Fitting a minibinder to a YbaY family lipoprotein

This site on a YbaY family lipoprotein from Providencia poses a problem of mixed chemistry. Greasy methionine, leucine and isoleucine side chains lie among charged and polar ones, so a binder must cover the former without stranding the latter. All structures and outcomes here come from computational prediction, and real binding may differ.

Target sequence: MSYFTHTPAYNINGNIYSHSYDIPENSTITLSLTSIQQNENNAKSNLDYSFKTKSAGRSIAFTVALPEEFQSKRYTLGMSARIEKDGELIMMSNKLSPIPENMSEVVLLL

Starting binder: DWFYREARKYSPVVQKILERMYELYEEGKFREIVRYLQENVDDPRDGERVHRVFRRYIEERRRRQ

Modelled complex:
Amino acid sequence: MSYFTHTPAYNINGNIYSHSYDIPENSTITLSLTSIQQNENNAKSNLDYSFKTKSAGRSIAFTVALPEEFQSKRYTLGMSARIEKDGELIMMSNKLSPIPENMSEVVLLL
Amino acid sequence: DWFYREARKYSPVVQKILERMYELYEEGKFREIVRYLQENVDDPRDGERVHRVFRRYIEERRRRQ
């Protein structure tokens, strides 16, 4: 029940942007959510979301659900992206992008 | 061949990262490449260098196909 203490409707919204080339059609985009405990500088867990592109483009909007276990105040959340086509890695982000408290306007640069 | 020659042009830290990422790519361990880059770069400028060189590698590899 969303009004009790948790809701599966907690969403992360953002864009994947490529500064050099179009992200090709028929590519698999994998978004990796990384949670890091506030008092440790280690990545603790990852959750992957995968989508396919239907057309080429420079910017792809995304919305993914934040699972309840990651809604704890003890975690810092970050996200990264990679693009695969024909079984090979073709594009990737170079750093972990922080997810703000409002979980909106995340930018993943390729 | 050319990748290792190119990697030698950079600092020992950048060279090590590039060579490890190359090994991971040849093994198909693509999640591990992204994670390795994130975890092993202290200086953001080194991260940009590694990312640029490795993107060139990917582009050259695909052009030969």

The 65-residue binder meets the target's strands and loops mainly through helices 2, 3 and 4. Each variant mutates the current lead, initially this starting design, and is compared with it.

Problem: Binder His51, in helix 4, hydrogen-bonds to the target's Met92 backbone and packs against Met92 and Asn94, while Ile58 touches target Leu89 and Ile90. Do p.His51Tyr and p.Ile58Lys weaken or strengthen predicted binding?

Solution: They weaken it greatly. No reliable pose emerges. A larger ring or a charge beside greasy residues could be responsible.

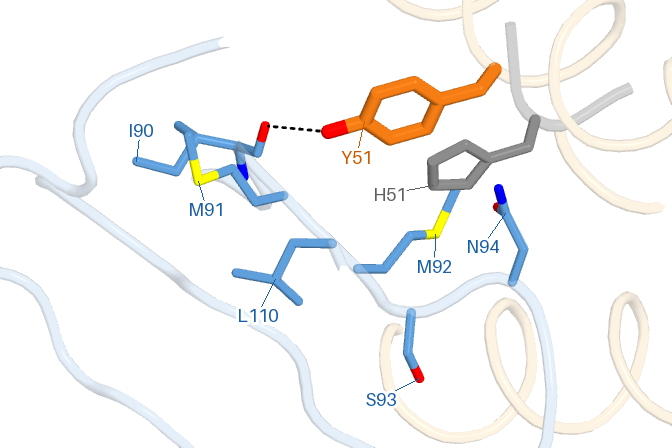
Close-up of p.His51Tyr near target Met92 and Asn94, with the old side chain gray, the new one orange and target residues blue. Throughout, dashed lines are the polar contacts of just the one model drawn; the text follows the consensus of the predictions, so the two can differ.

Problem: Binder Phe30, in helix 3, rests on target Glu84, Glu88 and Leu89, while loop residue Asp42 has no steady partner. May I ask whether p.Phe30Tyr with p.Asp42Phe is bad news for predicted binding?

Solution: It is neither good nor bad, and the lead stays. Tyr30 keeps the same neighbours, and Phe42 finds no lasting contact.

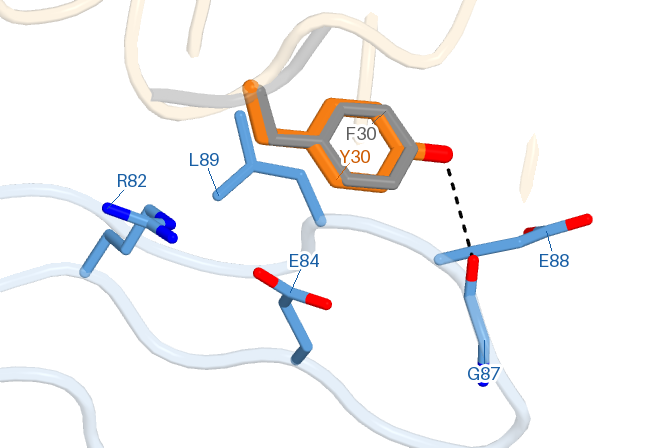
Close-up of p.Phe30Tyr with target Glu84, Glu88 and Leu89.

Problem: Does p.His51Ala, removing the binder ring that touches target Met92 and Asn94, reduce predicted binding?

Solution: Yes, it reduces it. Ala51 retains only the Asn94 contact, suggesting that the lost hydrogen bond and packing at Met92 matter.

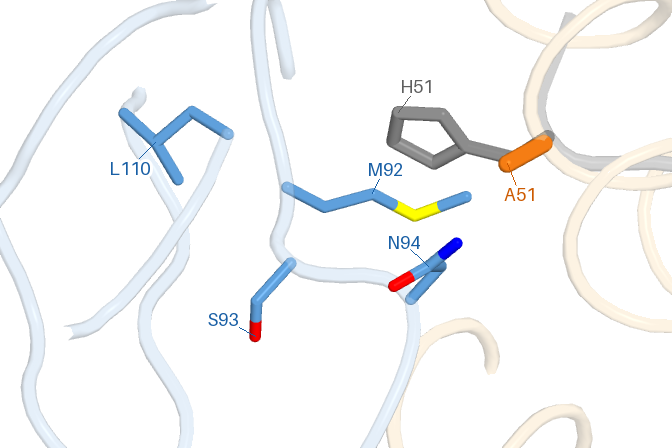
Close-up of p.His51Ala with target Met92 and Asn94.

Problem: Binder Phe30 covers target Glu84, Glu88 and Leu89, and Leu37 touches target Asn94. Can p.Phe30Arg with p.Leu37Met be regarded as beneficial for modelled engagement?

Solution: No, it is highly detrimental. The model finds no convincing pose. Arginine may replace the aromatic ring poorly despite the nearby acids, though Met37 could also contribute.

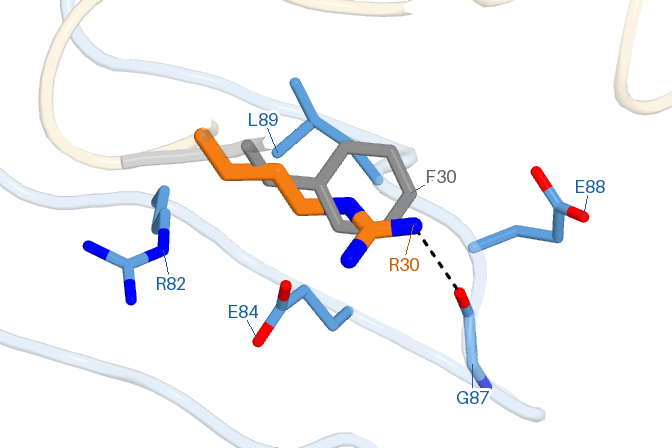
Close-up of p.Phe30Arg with target Glu84, Glu88 and Leu89.

Problem: Binder Phe30 has those same partners, while Glu39, at the far end of helix 3, has no steady one. Do p.Phe30Tyr and p.Glu39Asn weaken or strengthen expected binding?

Solution: They strengthen it, and both enter the lead. Tyr30 preserves the packing, and Asn39 hydrogen-bonds to target Lys44. Since Tyr30 appeared in an earlier neutral pair, the new bond is a plausible, though unisolated, cause.

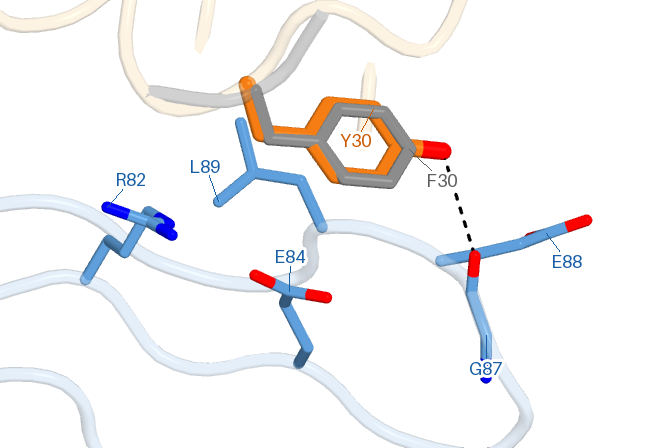
Close-up of p.Phe30Tyr with target Glu84, Glu88 and Leu89.

Problem: In helix 3, binder Val34 packs against target Arg82 and Met92, and Gln38 hydrogen-bonds to target Ser80 and touches Leu96. Are p.Val34Trp and p.Gln38Leu bad news for predicted binding?

Solution: Yes, very bad news. Trp34 lies against target Ser80, Lys95 and Leu96 instead, and Leu38 keeps only Leu96. Binder Tyr25 and Leu37 also lose interactions, suggesting that the bulky ring may disturb the wider fit.

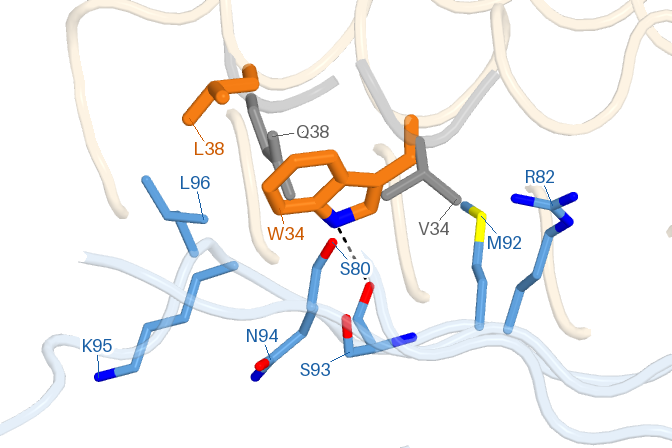
Close-up of p.Val34Trp and p.Gln38Leu with target Ser80, Arg82, Met92 and Leu96.

Problem: Binder Arg31 forms a salt bridge with target Asp48 but sits near the like-charged Arg82, while Arg55 grazes target Ser20 and Leu110. Do p.Arg31Asp and p.Arg55Leu reduce computed binding?

Solution: Yes, they reduce it. Asp31 hardly reaches Arg82, Leu55 only brushes target residues 90 to 92, and binder Tyr25 and Gln38 lose hydrogen bonds. Relieving the repulsion probably cannot repay these losses and the missing bridge.

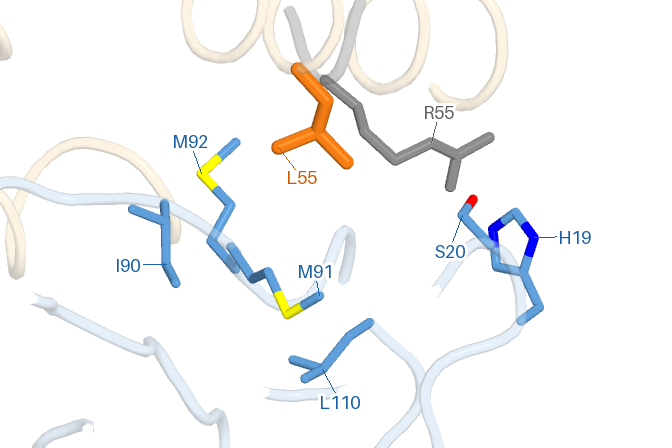
Close-up of p.Arg55Leu with target Ser20, Ile90, Met91, Met92 and Leu110.

Problem: Binder His51 both bonds to and packs against target Met92, also touching Asn94. Can p.His51Asn be regarded as beneficial for predicted engagement?

Solution: No, it is detrimental. Asn51 keeps the backbone bond but loses the packing, and binder Arg62 gains salt bridges to target Asp86 and Glu88 without rescuing it. The hydrogen bond alone seems insufficient.

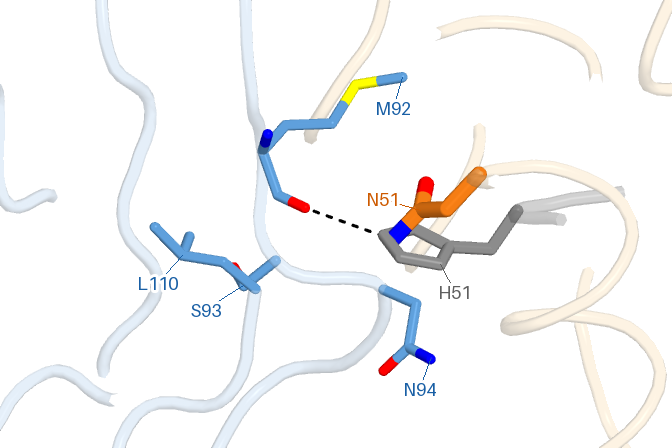
Close-up of p.His51Asn with target Met92 and Asn94.

Problem: Binder Tyr25, in helix 2, touches target Leu89 and hydrogen-bonds to its backbone, while Arg61 now just skims target Glu88. Do p.Tyr25Phe and p.Arg61Asn weaken or strengthen modelled binding?

Solution: They weaken it sharply. Phe25 still packs but lacks the bonding hydroxyl, Asn61 has no steady partner, and binder Phe54 leaves target Met92. Either mutation could be responsible.

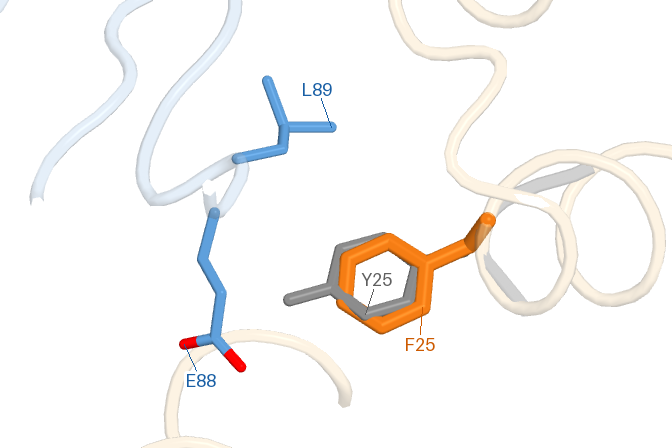
Close-up of p.Tyr25Phe with target Glu88 and Leu89.

Problem: Binder Arg35, in helix 3, scarcely meets target Asn46, and Glu59, in helix 4, rests on target Tyr21. Might I ask whether p.Arg35Glu with p.Glu59Gln is bad news for expected binding?

Solution: No, it's good news, and both are carried forward. Glu35 hydrogen-bonds to Asn46, while Gln59 stays on Tyr21. A carboxylate suits an amide partner, although removing the charge at 59 may also help.

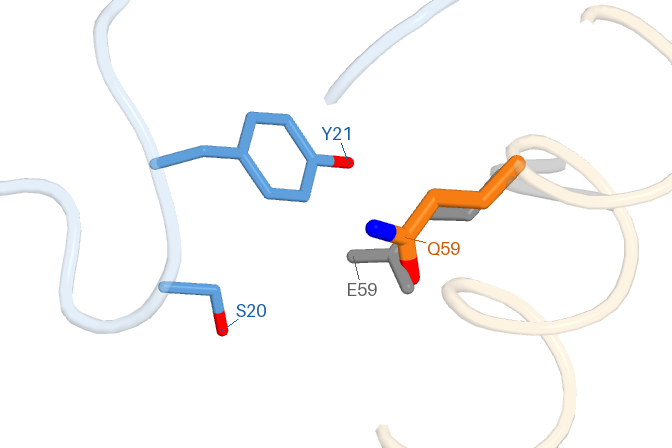
Close-up of p.Glu59Gln with target Ser20 and Tyr21.

Problem: Binder Val34 touches target Arg82 and Met92, and Ile58 covers target Leu89 and Ile90. Do p.Val34Glu and p.Ile58Val reduce predicted binding?

Solution: No, it holds, and the lead is unchanged. Glu34 trades Met92 for a salt bridge to Arg82 and a hydrogen bond to target Ser80, while Val58 reaches only Ile90. Polar gains may offset lost packing.

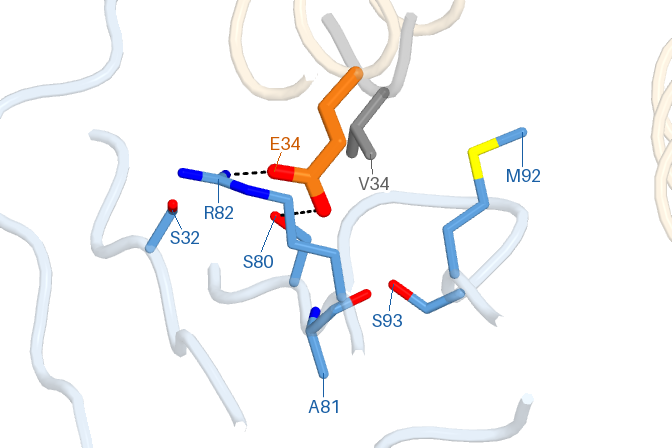
Close-up of p.Val34Glu with target Ser80, Arg82 and Met92.

Problem: Binder His51 now touches target Leu110 alongside Met92 and Asn94. Can p.His51Asn be considered beneficial for computed engagement in this lead?

Solution: No, it is detrimental. Asn51 keeps the backbone bond and Asn94 but stops packing on Met92 and Leu110, and binder Arg55 loses its bond to target Ser20. The smaller amide probably covers too little surface.

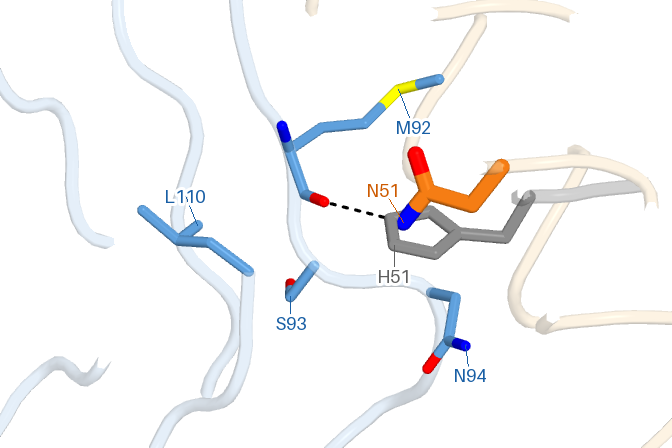
Close-up of p.His51Asn with target Met92, Asn94 and Leu110.

Problem: Binder Ile58, in helix 4, lies against target Leu89 and Ile90. Does p.Ile58Leu weaken or strengthen predicted binding?

Solution: It strengthens it, and Leu58 joins the lead. Both partners remain, binder Met21 and Leu37 gain packing on target Met92, and Gln65 bonds to target Glu88, although Tyr25 loses its backbone bond. Moving the branch point outward may let the helices settle better.

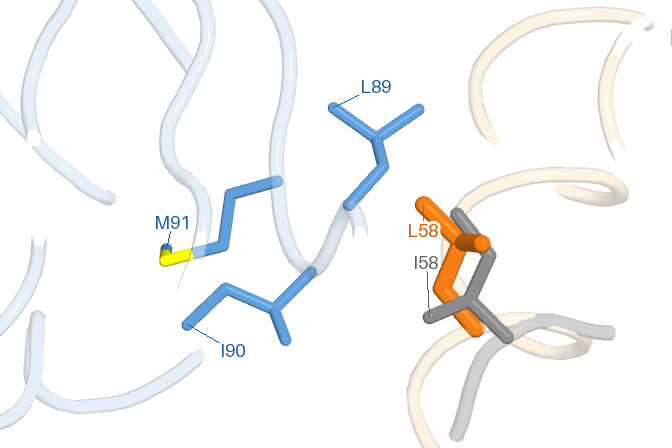
Close-up of p.Ile58Leu with target Leu89, Ile90 and Met91.

Problem: Binder His51 still bonds to the target's Met92 backbone, but now packs against Ser93, Asn94 and Leu110. Is p.His51Asn bad news for modelled binding here?

Solution: Yes, very bad news. Asn51 bonds to and touches only Asn94, while binder Met21 and Val34 lose Met92. The ring may help position its neighbours.

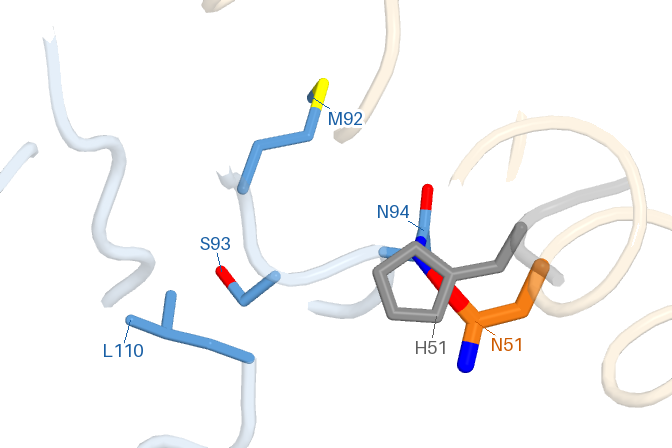
Close-up of p.His51Asn with target Met92, Ser93, Asn94 and Leu110.

Problem: Binder Ile33, in helix 3, packs against target Met92. Does p.Ile33Arg reduce expected binding?

Solution: Yes, drastically. No dependable pose is found, probably because a long, charged side chain fits poorly into the greasy cluster around the methionine.

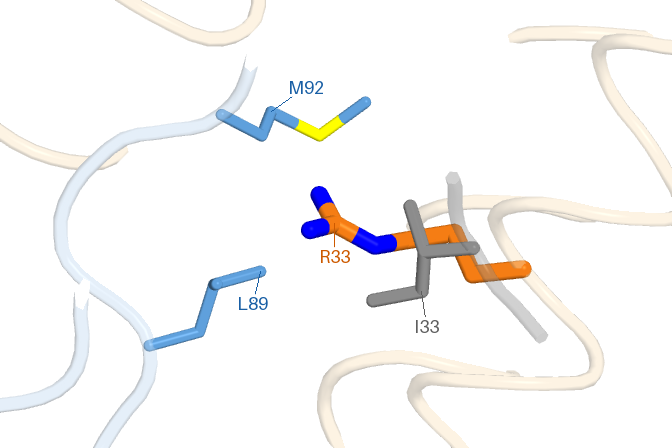
Close-up of p.Ile33Arg with target Leu89 and Met92, the variant laid onto the lead's pose.

Problem: Binder Gln38 bonds to target Ser80 and touches Lys95 and Leu96, while His51 spans target residues 92 to 94 and Leu110. Can p.Gln38Asn with p.His51Asn be regarded as beneficial for predicted engagement?

Solution: No, it is detrimental. Asn38 bonds to the Leu96 backbone instead, and Asn51 to the Met92 and Ser93 backbones. These bonds apparently cannot replace lost contacts, including those with Ser80 and Leu110.

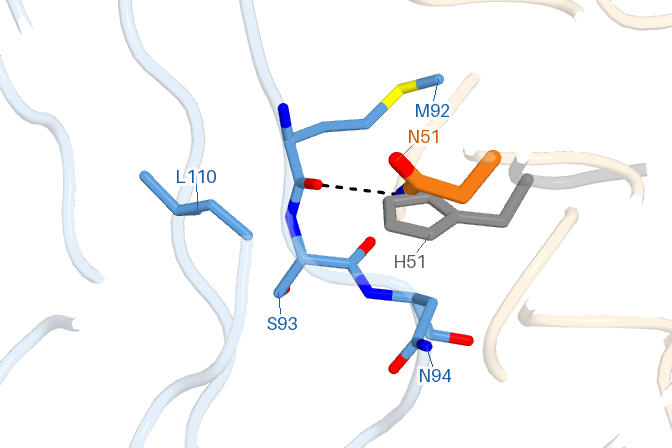
Close-up of p.His51Asn with target Met92, Ser93, Asn94 and Leu110.

Problem: Gln65, at the binder's tail, hydrogen-bonds to target Glu88. Does p.Gln65Lys weaken or strengthen computed binding?

Solution: Neither; it's steady, and Gln65 stays. Lys65 makes a salt bridge to Glu88, which at a presumably exposed, flexible terminus may be worth little more than the hydrogen bond.

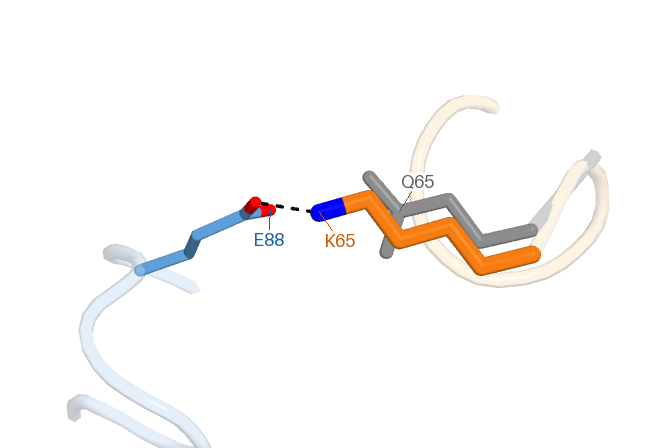
Close-up of p.Gln65Lys with target Glu88.

Problem: Binder Gln38 bonds to target Ser80, and His51 to the target's Met92 backbone. May I ask whether p.Gln38Ser with p.His51Tyr is bad news for predicted binding?

Solution: Yes, it's bad news. Ser38 swaps Ser80 for the target's Leu96 backbone, while Tyr51 keeps its bond but loses Leu110. Binder Glu35 also releases target Asn46. Shorter reach at 38 or extra bulk at 51 could explain this.

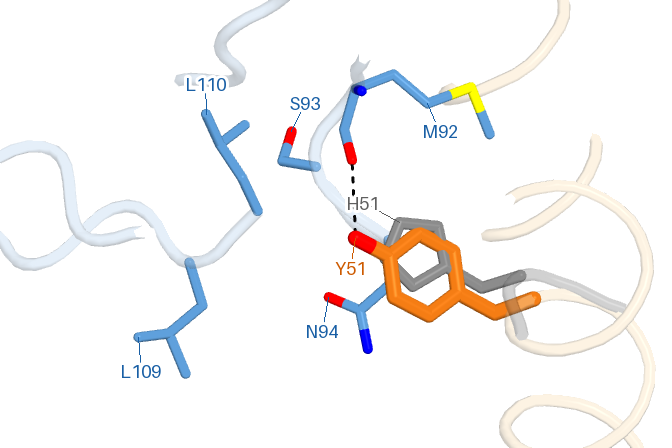
Close-up of p.His51Tyr with target Met92, Ser93, Asn94 and Leu110.

The best design carries p.Phe30Tyr, p.Arg35Glu, p.Glu39Asn, p.Ile58Leu and p.Glu59Gln. It is predicted to bind far better than the start, with a confidently modelled interface.

Final binder: DWFYREARKYSPVVQKILERMYELYEEGKYREIVEYLQNNVDDPRDGERVHRVFRRYLQERRRRQ

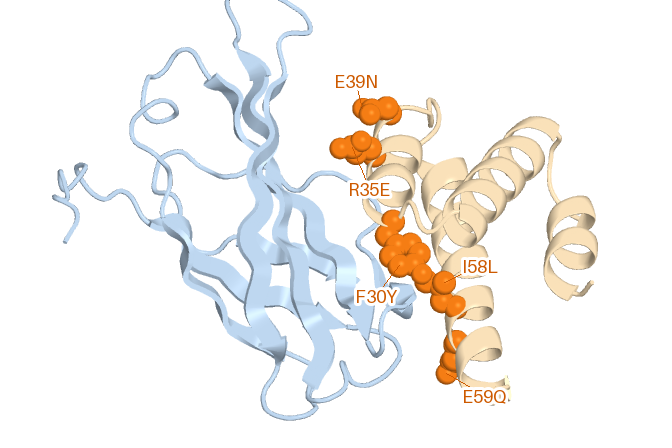
The whole final complex, with the target pale blue, the binder pale orange and side chains that differ from the start as orange spheres.

The predictions favor a hydrophobic cluster around target Met92, supplied by binder Met21, Ile33, Val34, Leu37 and Phe54. Beside it, they favor aromatic rings at binder positions 25 and 30 against target Leu89, and leucine at 58 across Leu89 and Ile90. Histidine suits binder position 51, apparently by combining a backbone hydrogen bond with compact packing. Every variant replacing it fares worse.

Around this core, the models favor polar partners: binder Arg31 for target Asp48, Glu35 for Asn46, Gln38 for Ser80 and Asn39 for Lys44, though these are tested only in paired mutations. The tail accepts glutamine or lysine.

The predictions argue against arginine at binder position 33 and, less certainly, arginine at 30, lysine at 58, tryptophan at 34, shorter side chains at 38 and replacing Tyr25 and Arg61 together. Charge appears acceptable where it finds a partner, as Glu34 does, but extra polar bonds do not reliably make up for lost packing.